Student: The target is an XRE family transcriptional regulator from Enterobacterales: MEVFDFKKFWNGLTIKQREAFSQRTGYSQLYLSHQLRYAKRKPSLSKLNKLYDICIEFGADTTREQLINFFIR

The starting minibinder is: MSERIKRMLSALRKFLKENADEIKKKHGMSADEVFNTIVEDVENQIEKVSSPQEKLEAARATIKLHLKSLKEPMGEGADELFKELDEIVNE

In silico complex, binder last:
């Protein structure tokens, strides 16, 4: 099963991209860097769908299923 | 990691400790957890640039972005930290 590496994706963003990503998702820098980067929290399905759309906007090479699978552990 | 970046991180750690109760109340994290998270991001961003000046600017920008994201005006304390970061970068 292929799993999207959200940690690698997030670590690859510039400071300006991280600022914009926070604005688009509504997640703080701290939540993204501490919780989501390590899949410590599992966003709801509706939030995961929104997160997927925004990840695609920021150049992620993933499918919806691969992104959801990063958080289902 | 340069001595000037270490000074920025020391100033950040002091600020986080001074505000630890509010950080725990609003974000559910200890000051140390916040500090370690920001340090990881500073290390991540400074690796993306090569010159010493660019590394200082990236460290400052990373710290400022995290603190702005906390949505916590620390009043005079937060302004003082930002001023100190700027001074260290511009030495």
């Amino acid at each position: 099963m292929e799993v999207f590496d959200f940690k690698k994706f997030w670590n690859g963003l510039t400071i300006k991209q991280r600022e914009a990503f926070s604005q688009r998702t509504g997640y703080s820098q701290l939540y993204l860097s501490h919780q989501l980067r390590y899949a410590k929290r599992k966003p709801s399905l509706s939030k995961l769908n929104k997160l997927y759309d925004i990840c695609i906007e920021f150049g992620a090479d993933t499918t919806r299923e691969q992104l959801i699978n990063f958080f289902i552990r | 990691m340069s001595e000037r970046i270490k000074r920025m991180l020391s100033a950040l750690r002091k600020f986080l400790k001074e505000n630890a109760d509010e950080i725990k109340k609003k974000h559910g994290m200890s000051a140390d957890e916040v500090f370690n998270t920001i340090v990881e991001d500073v290390e991540n961003q400074i690796e993306k640039v090569s010159s010493p000046q660019e590394k200082l600017e990236a460290a400052r920008a990373t710290i400022k972005l995290h603190l702005k994201s906390l949505k916590e005006p620390m009043g005079e304390g937060a302004d003082e930290l930002f001023k100190e970061l700027d001074e260290i970068v511009n030495e």

How does it sit?

Tutor: Every structure and binding effect here is a prediction, plausible but unmeasured. Binder helix 2 runs along the target's Asn11, Arg18, Ser33, His34 and Arg37, making many polar contacts. Helix 3 meets the target's Ile15, Glu19 and Gln29, while the binder's His27, Met29, Val34 and Leu70 surround target Leu30. The best design so far is our reference.

Student: What does p.Asp41Glu + p.Ala61Arg do?

Tutor: The predicted effect is strongly negative, and the mutant cannot be placed reliably. In the reference, Asp41 forms salt bridges with target Arg18 and Arg37, and Ala61 rests against target Ile15. Longer side chains may not fit either spot.

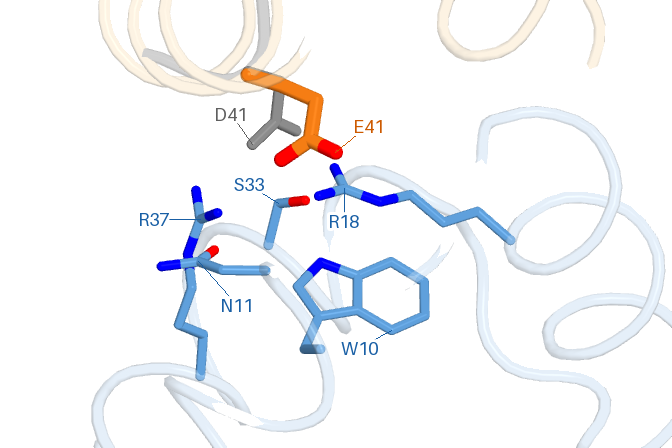
p.Asp41Glu laid onto the reference pose, old side chain gray and new orange, with target residues including Arg18, Ser33 and Arg37 in blue. Here and below, any dashes link polar atoms that lie close in one sampled model; the discussion ignores those that don't recur across predictions.

Student: And p.Leu65His + p.Ser69Ala?

Tutor: It underperforms badly in silico, with no dependable pose. Leu65 lies against target Glu19 and Gln29, and loop residue Ser69 hydrogen-bonds to that glutamine's backbone. Alanine lacks the hydroxyl, which may matter.

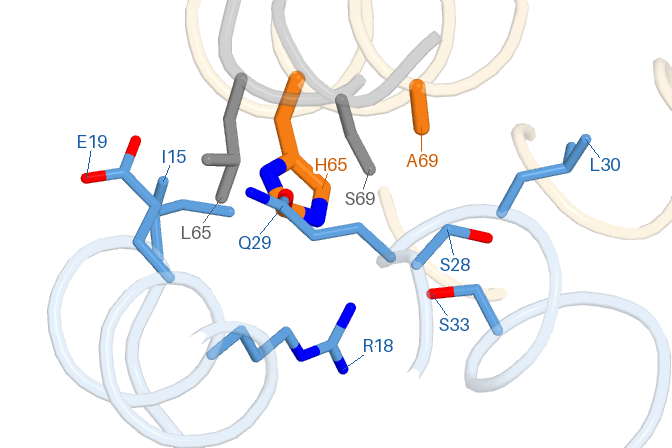
p.Leu65His + p.Ser69Ala with target Glu19, Gln29 and Leu30.

Student: How about p.Gln45Met + p.Leu65Met?

Tutor: This falls far below the reference in silico. Met45 touches target Ile15 and Arg18 but loses glutamine's hydrogen bond to the target's Leu13 backbone. Met65 keeps target Glu19 and loses Gln29. New contacts elsewhere apparently don't compensate.

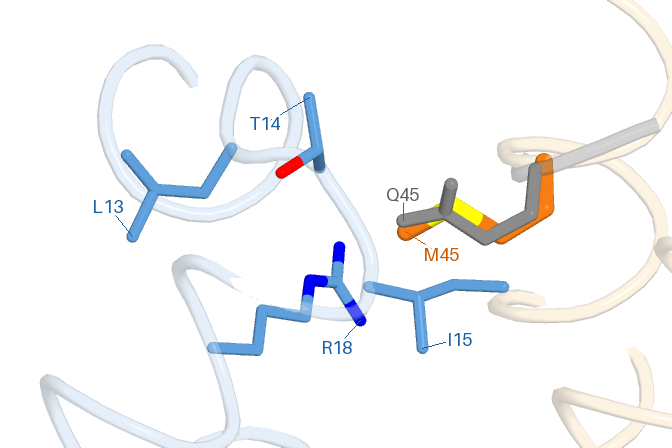
p.Gln45Met with target Leu13, Ile15 and Arg18.

Student: What about p.Glu40Lys + p.Leu65Ser?

Tutor: The predicted effect is negative. Glu40 has a salt bridge to target Arg37 and a hydrogen bond to target Tyr38, whereas Lys40 only grazes them. Ser65 gains hydrogen bonds to target Glu19 and Gln29, but a positive charge beside arginine may outweigh them.

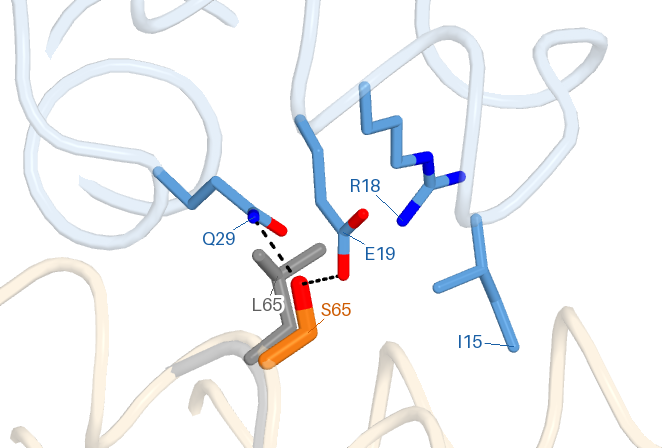
p.Leu65Ser with target Glu19 and Gln29.

Student: And p.Glu33Tyr + p.Asn44Leu?

Tutor: It underperforms heavily in silico, leaving the pose uncertain. Glu33 only brushes target His34, but Asn44 hydrogen-bonds to target Arg18 and the Asn11 backbone. Leucine's side chain can do neither.

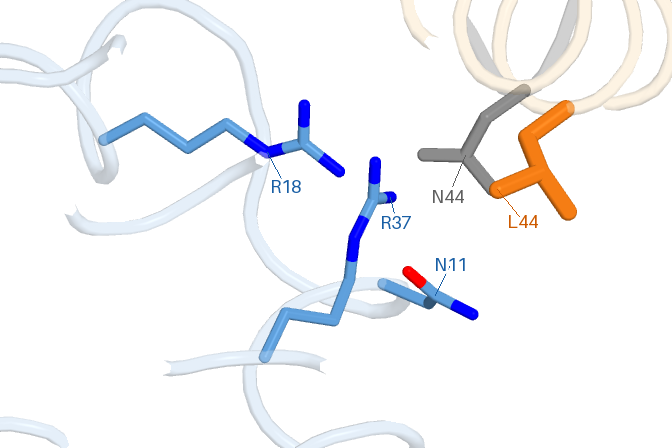
p.Asn44Leu with target Asn11, Arg18 and Arg37.

Student: What comes of p.Met29Phe + p.Lys48Arg?

Tutor: A large negative effect is predicted, and no clear pose emerges. Flexible Met29 nestles against target Leu30 and His34, while Lys48 bonds to the target backbone at Asn11 and Leu13. A rigid ring might fit poorly, or arginine might crowd the like-charged target Arg18.

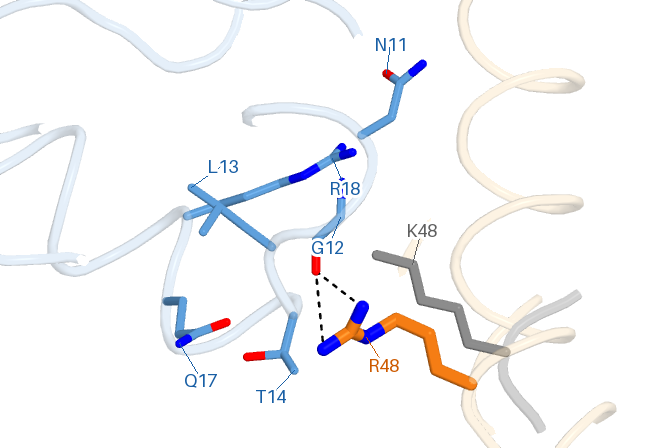
p.Lys48Arg with target Asn11, Leu13 and Arg18.

Student: And p.Asn44Ser + p.Gln45Glu?

Tutor: In silico it underperforms severely, without a settled placement. Serine may be too short to bridge target Asn11 and Arg18, and glutamate lacks the amide with which Gln45 can donate to the target's Leu13 backbone.

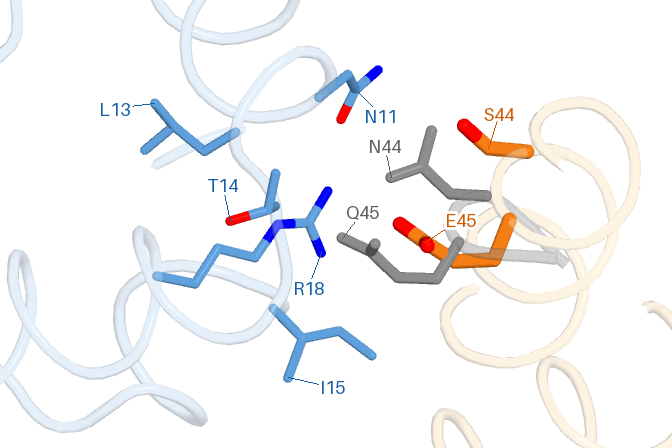
p.Asn44Ser + p.Gln45Glu with target Asn11, Leu13 and Arg18.

Student: How does p.Glu40Met + p.Gln45Asn fare?

Tutor: Its predicted effect is very negative, and its position is unresolved. Methionine cannot form the salt bridge to target Arg37, and asparagine shortens the reach toward target Leu13. This pair alone cannot tell us which matters.

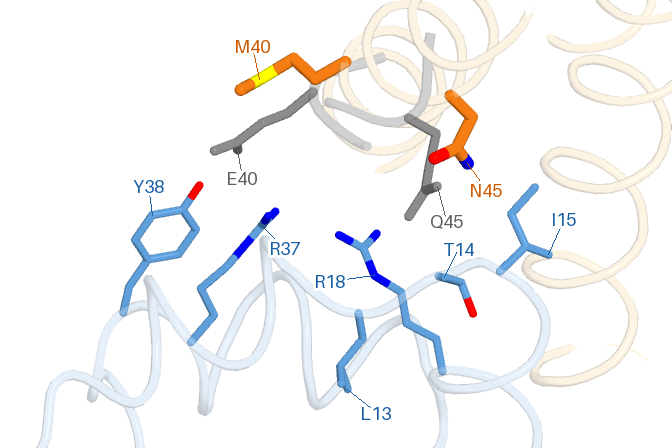
p.Glu40Met + p.Gln45Asn with target Leu13, Ile15, Arg37 and Tyr38.

Student: What about p.Asn44Ala + p.Leu65Phe?

Tutor: The mutant underperforms by a wide margin in silico and has no trustworthy pose. Alanine removes the amide facing target Asn11 and Arg18, while phenylalanine may be awkward beside target Glu19 and Gln29.

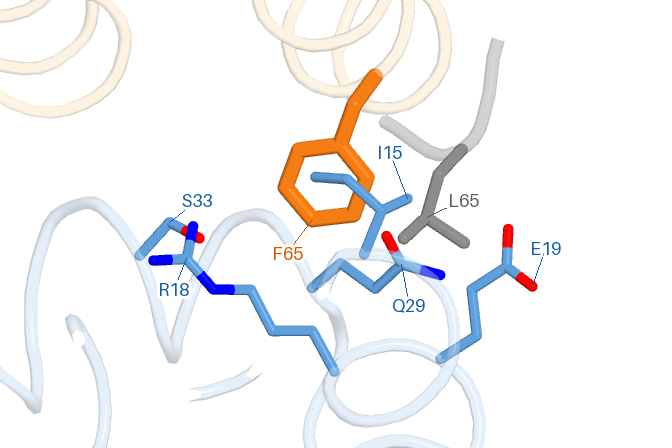
p.Leu65Phe with target Glu19 and Gln29.

Student: And p.Asn44Asp + p.Ser69Thr?

Tutor: The predicted effect is sharply negative, with the pose in doubt. Aspartate could attract target Arg18 but cannot donate a hydrogen bond to target Asn11. Threonine keeps the hydroxyl yet adds a methyl near target Gln29. Even similar side chains may not be interchangeable.

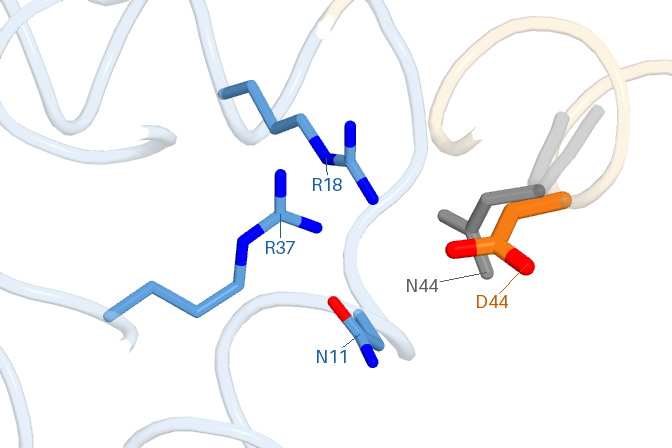
p.Asn44Asp with target Asn11, Arg18 and Arg37.

Student: What does p.Ala61Phe + p.Ser69Tyr do?

Tutor: It greatly underperforms in silico, and its placement is unreliable. Rings replace small residues touching target Ile15 and Gln29, so crowding is a plausible cause.

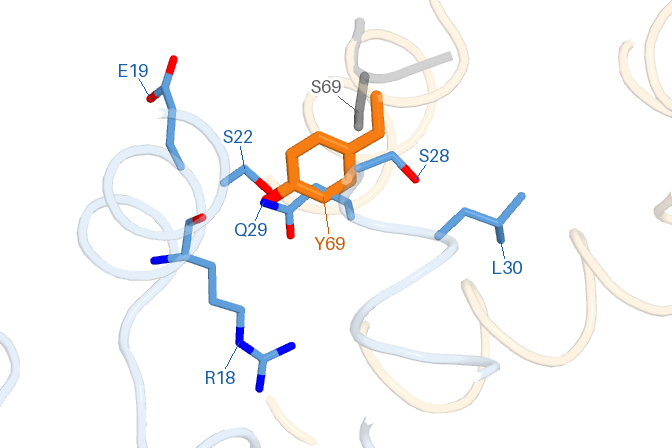
p.Ser69Tyr laid onto the reference pose, with target Ser28, Gln29 and Leu30.

Student: And p.Glu40Met + p.Ala61Trp?

Tutor: The predicted effect is deeply negative, with no convincing complex. The mutant gives up the acid facing target Arg37 and puts the largest side chain where alanine meets target Ile15.

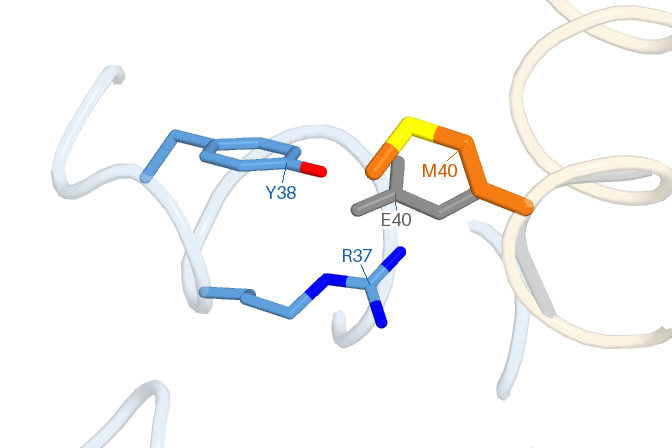
p.Glu40Met with target Arg37 and Tyr38.

Student: How about p.Gln45Asn + p.Leu70Thr?

Tutor: It outperforms the reference in silico and replaces it, so both mutations carry forward. Asn45 keeps contact with target Ile15 but loses the Leu13 hydrogen bond. Thr70 leaves target Leu30 and just skims Ser28, and binder Asn44 loses its bond to the target's Asn11 backbone. These contacts don't explain the gain. Still, asparagine is tolerable at 45, which casts suspicion on p.Glu40Met in their earlier pairing.

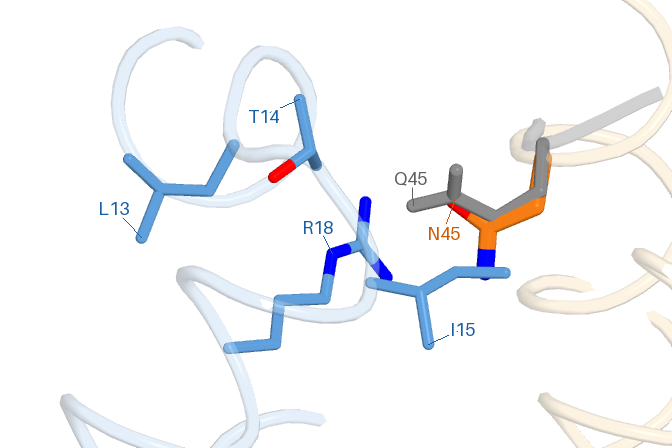
p.Gln45Asn with target Leu13, Ile15 and Arg18.

Student: And p.Glu40Ile + p.Lys71Arg?

Tutor: Against the new reference, the predicted effect is strongly negative, and the pose becomes uncertain. Lys71 hardly reaches target Gly26, so losing Glu40's bonds to target Arg37 and Tyr38 seems the likelier cause.

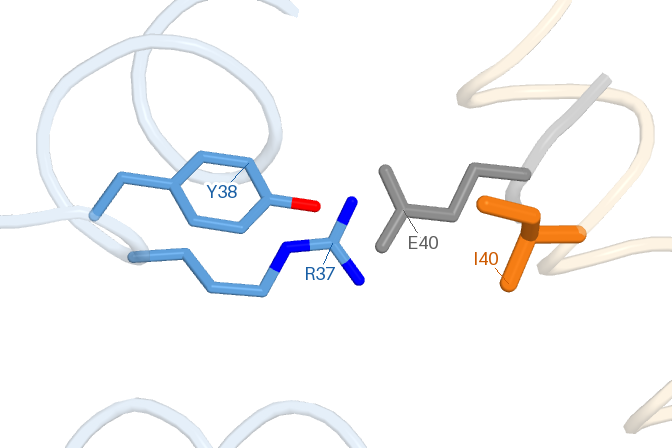
p.Glu40Ile with target Arg37 and Tyr38.

Student: What about p.His66Arg + p.Ser69Val?

Tutor: This one underperforms badly in silico and cannot be positioned with confidence. Both original residues contact target Gln29. Valine removes a hydroxyl, and arginine brings a long, charged chain to an already arginine-bearing site.

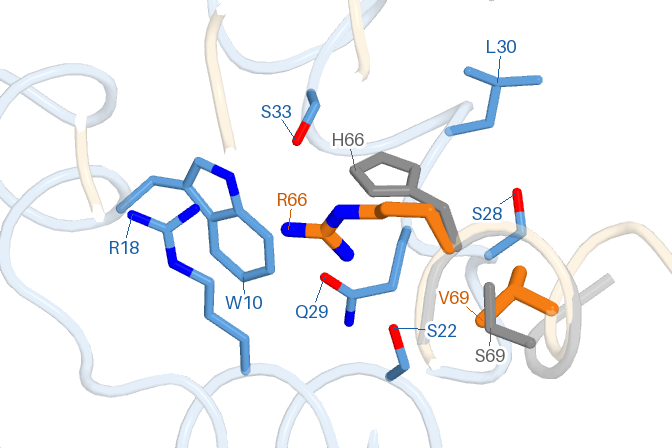
p.His66Arg + p.Ser69Val laid onto the reference pose, with target Arg18, Gln29 and Leu30.

Student: And p.Ala61Leu + p.His66Arg?

Tutor: The predicted effect is large and negative, with no firm pose. Leucine may be too big against target Ile15, and arginine may be unsuitable beside target Gln29.

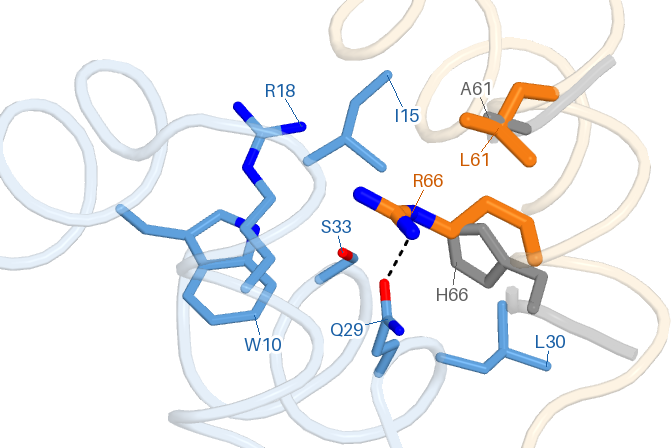
p.Ala61Leu + p.His66Arg with target Ile15, Arg18 and Gln29.

Student: What does p.His66Met + p.Met74Val do?

Tutor: It outperforms the reference in silico, and both mutations are kept. Met66 retains histidine's contact with target Gln29 and adds Leu30, which shorter Val74 no longer steadily touches. Binder Glu33 now leans on target His34, while Leu65 loses target Gln29. Greasy, flexible Met66 may take over covering that leucine, though neither mutation is tested alone.

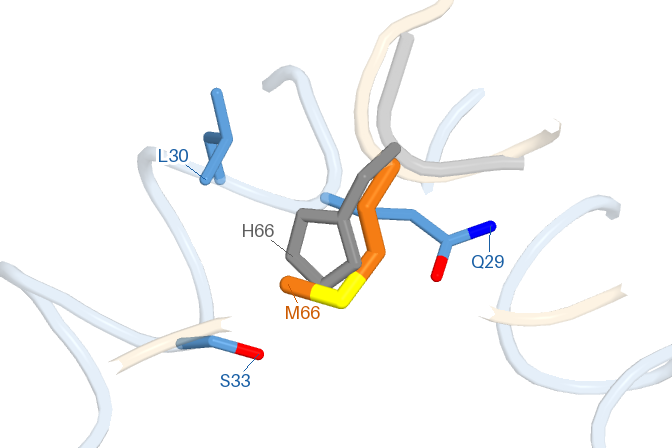
p.His66Met with target Gln29, Leu30 and Ser33.

Student: Which design is best overall?

Tutor: That one, carrying p.Gln45Asn + p.His66Met + p.Leu70Thr + p.Met74Val. It outperforms the start in silico and has a confidently predicted interface: MSERIKRMLSALRKFLKENADEIKKKHGMSADEVFNTIVEDVENNIEKVSSPQEKLEAARATIKLMLKSTKEPVGEGADELFKELDEIVNE

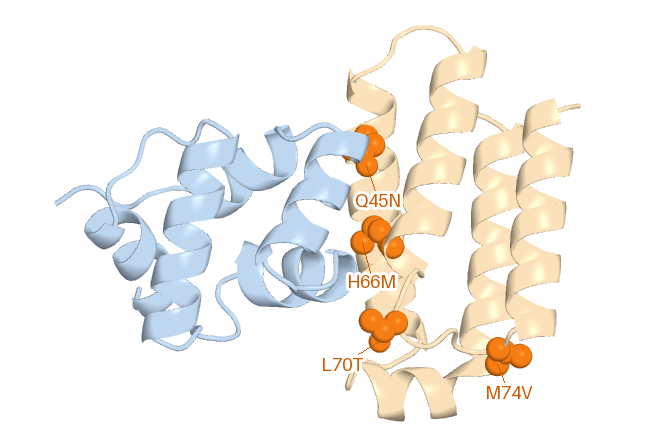
The final complex, target pale blue and binder pale orange, with side chains that differ from the start as orange spheres.

Student: So what does this target want from a binder?

Tutor: Paired mutations make single-position rules tentative, but the predictions favor a polar helix 2. Acidic Glu40 faces target Arg37 and Tyr38, and Asp41 engages target Arg18, Arg37 and Ser33. Asn44 hydrogen-bonds to target Arg18, Lys48 to the target's Asn11 and Leu13 backbone, and Thr37 to target His34.

Around these, they favor modest nonpolar side chains: Val34 and Met66 on target Leu30, Met29 on target His34, Leu65 beside target Glu19, and little Ala61, alongside polar Asn45, on target Ile15. They argue against removing the acid at 40, enlarging 61, putting arginine at 66, or replacing Asn44, Leu65 or Ser69, since every mutant containing such a change underperforms in silico.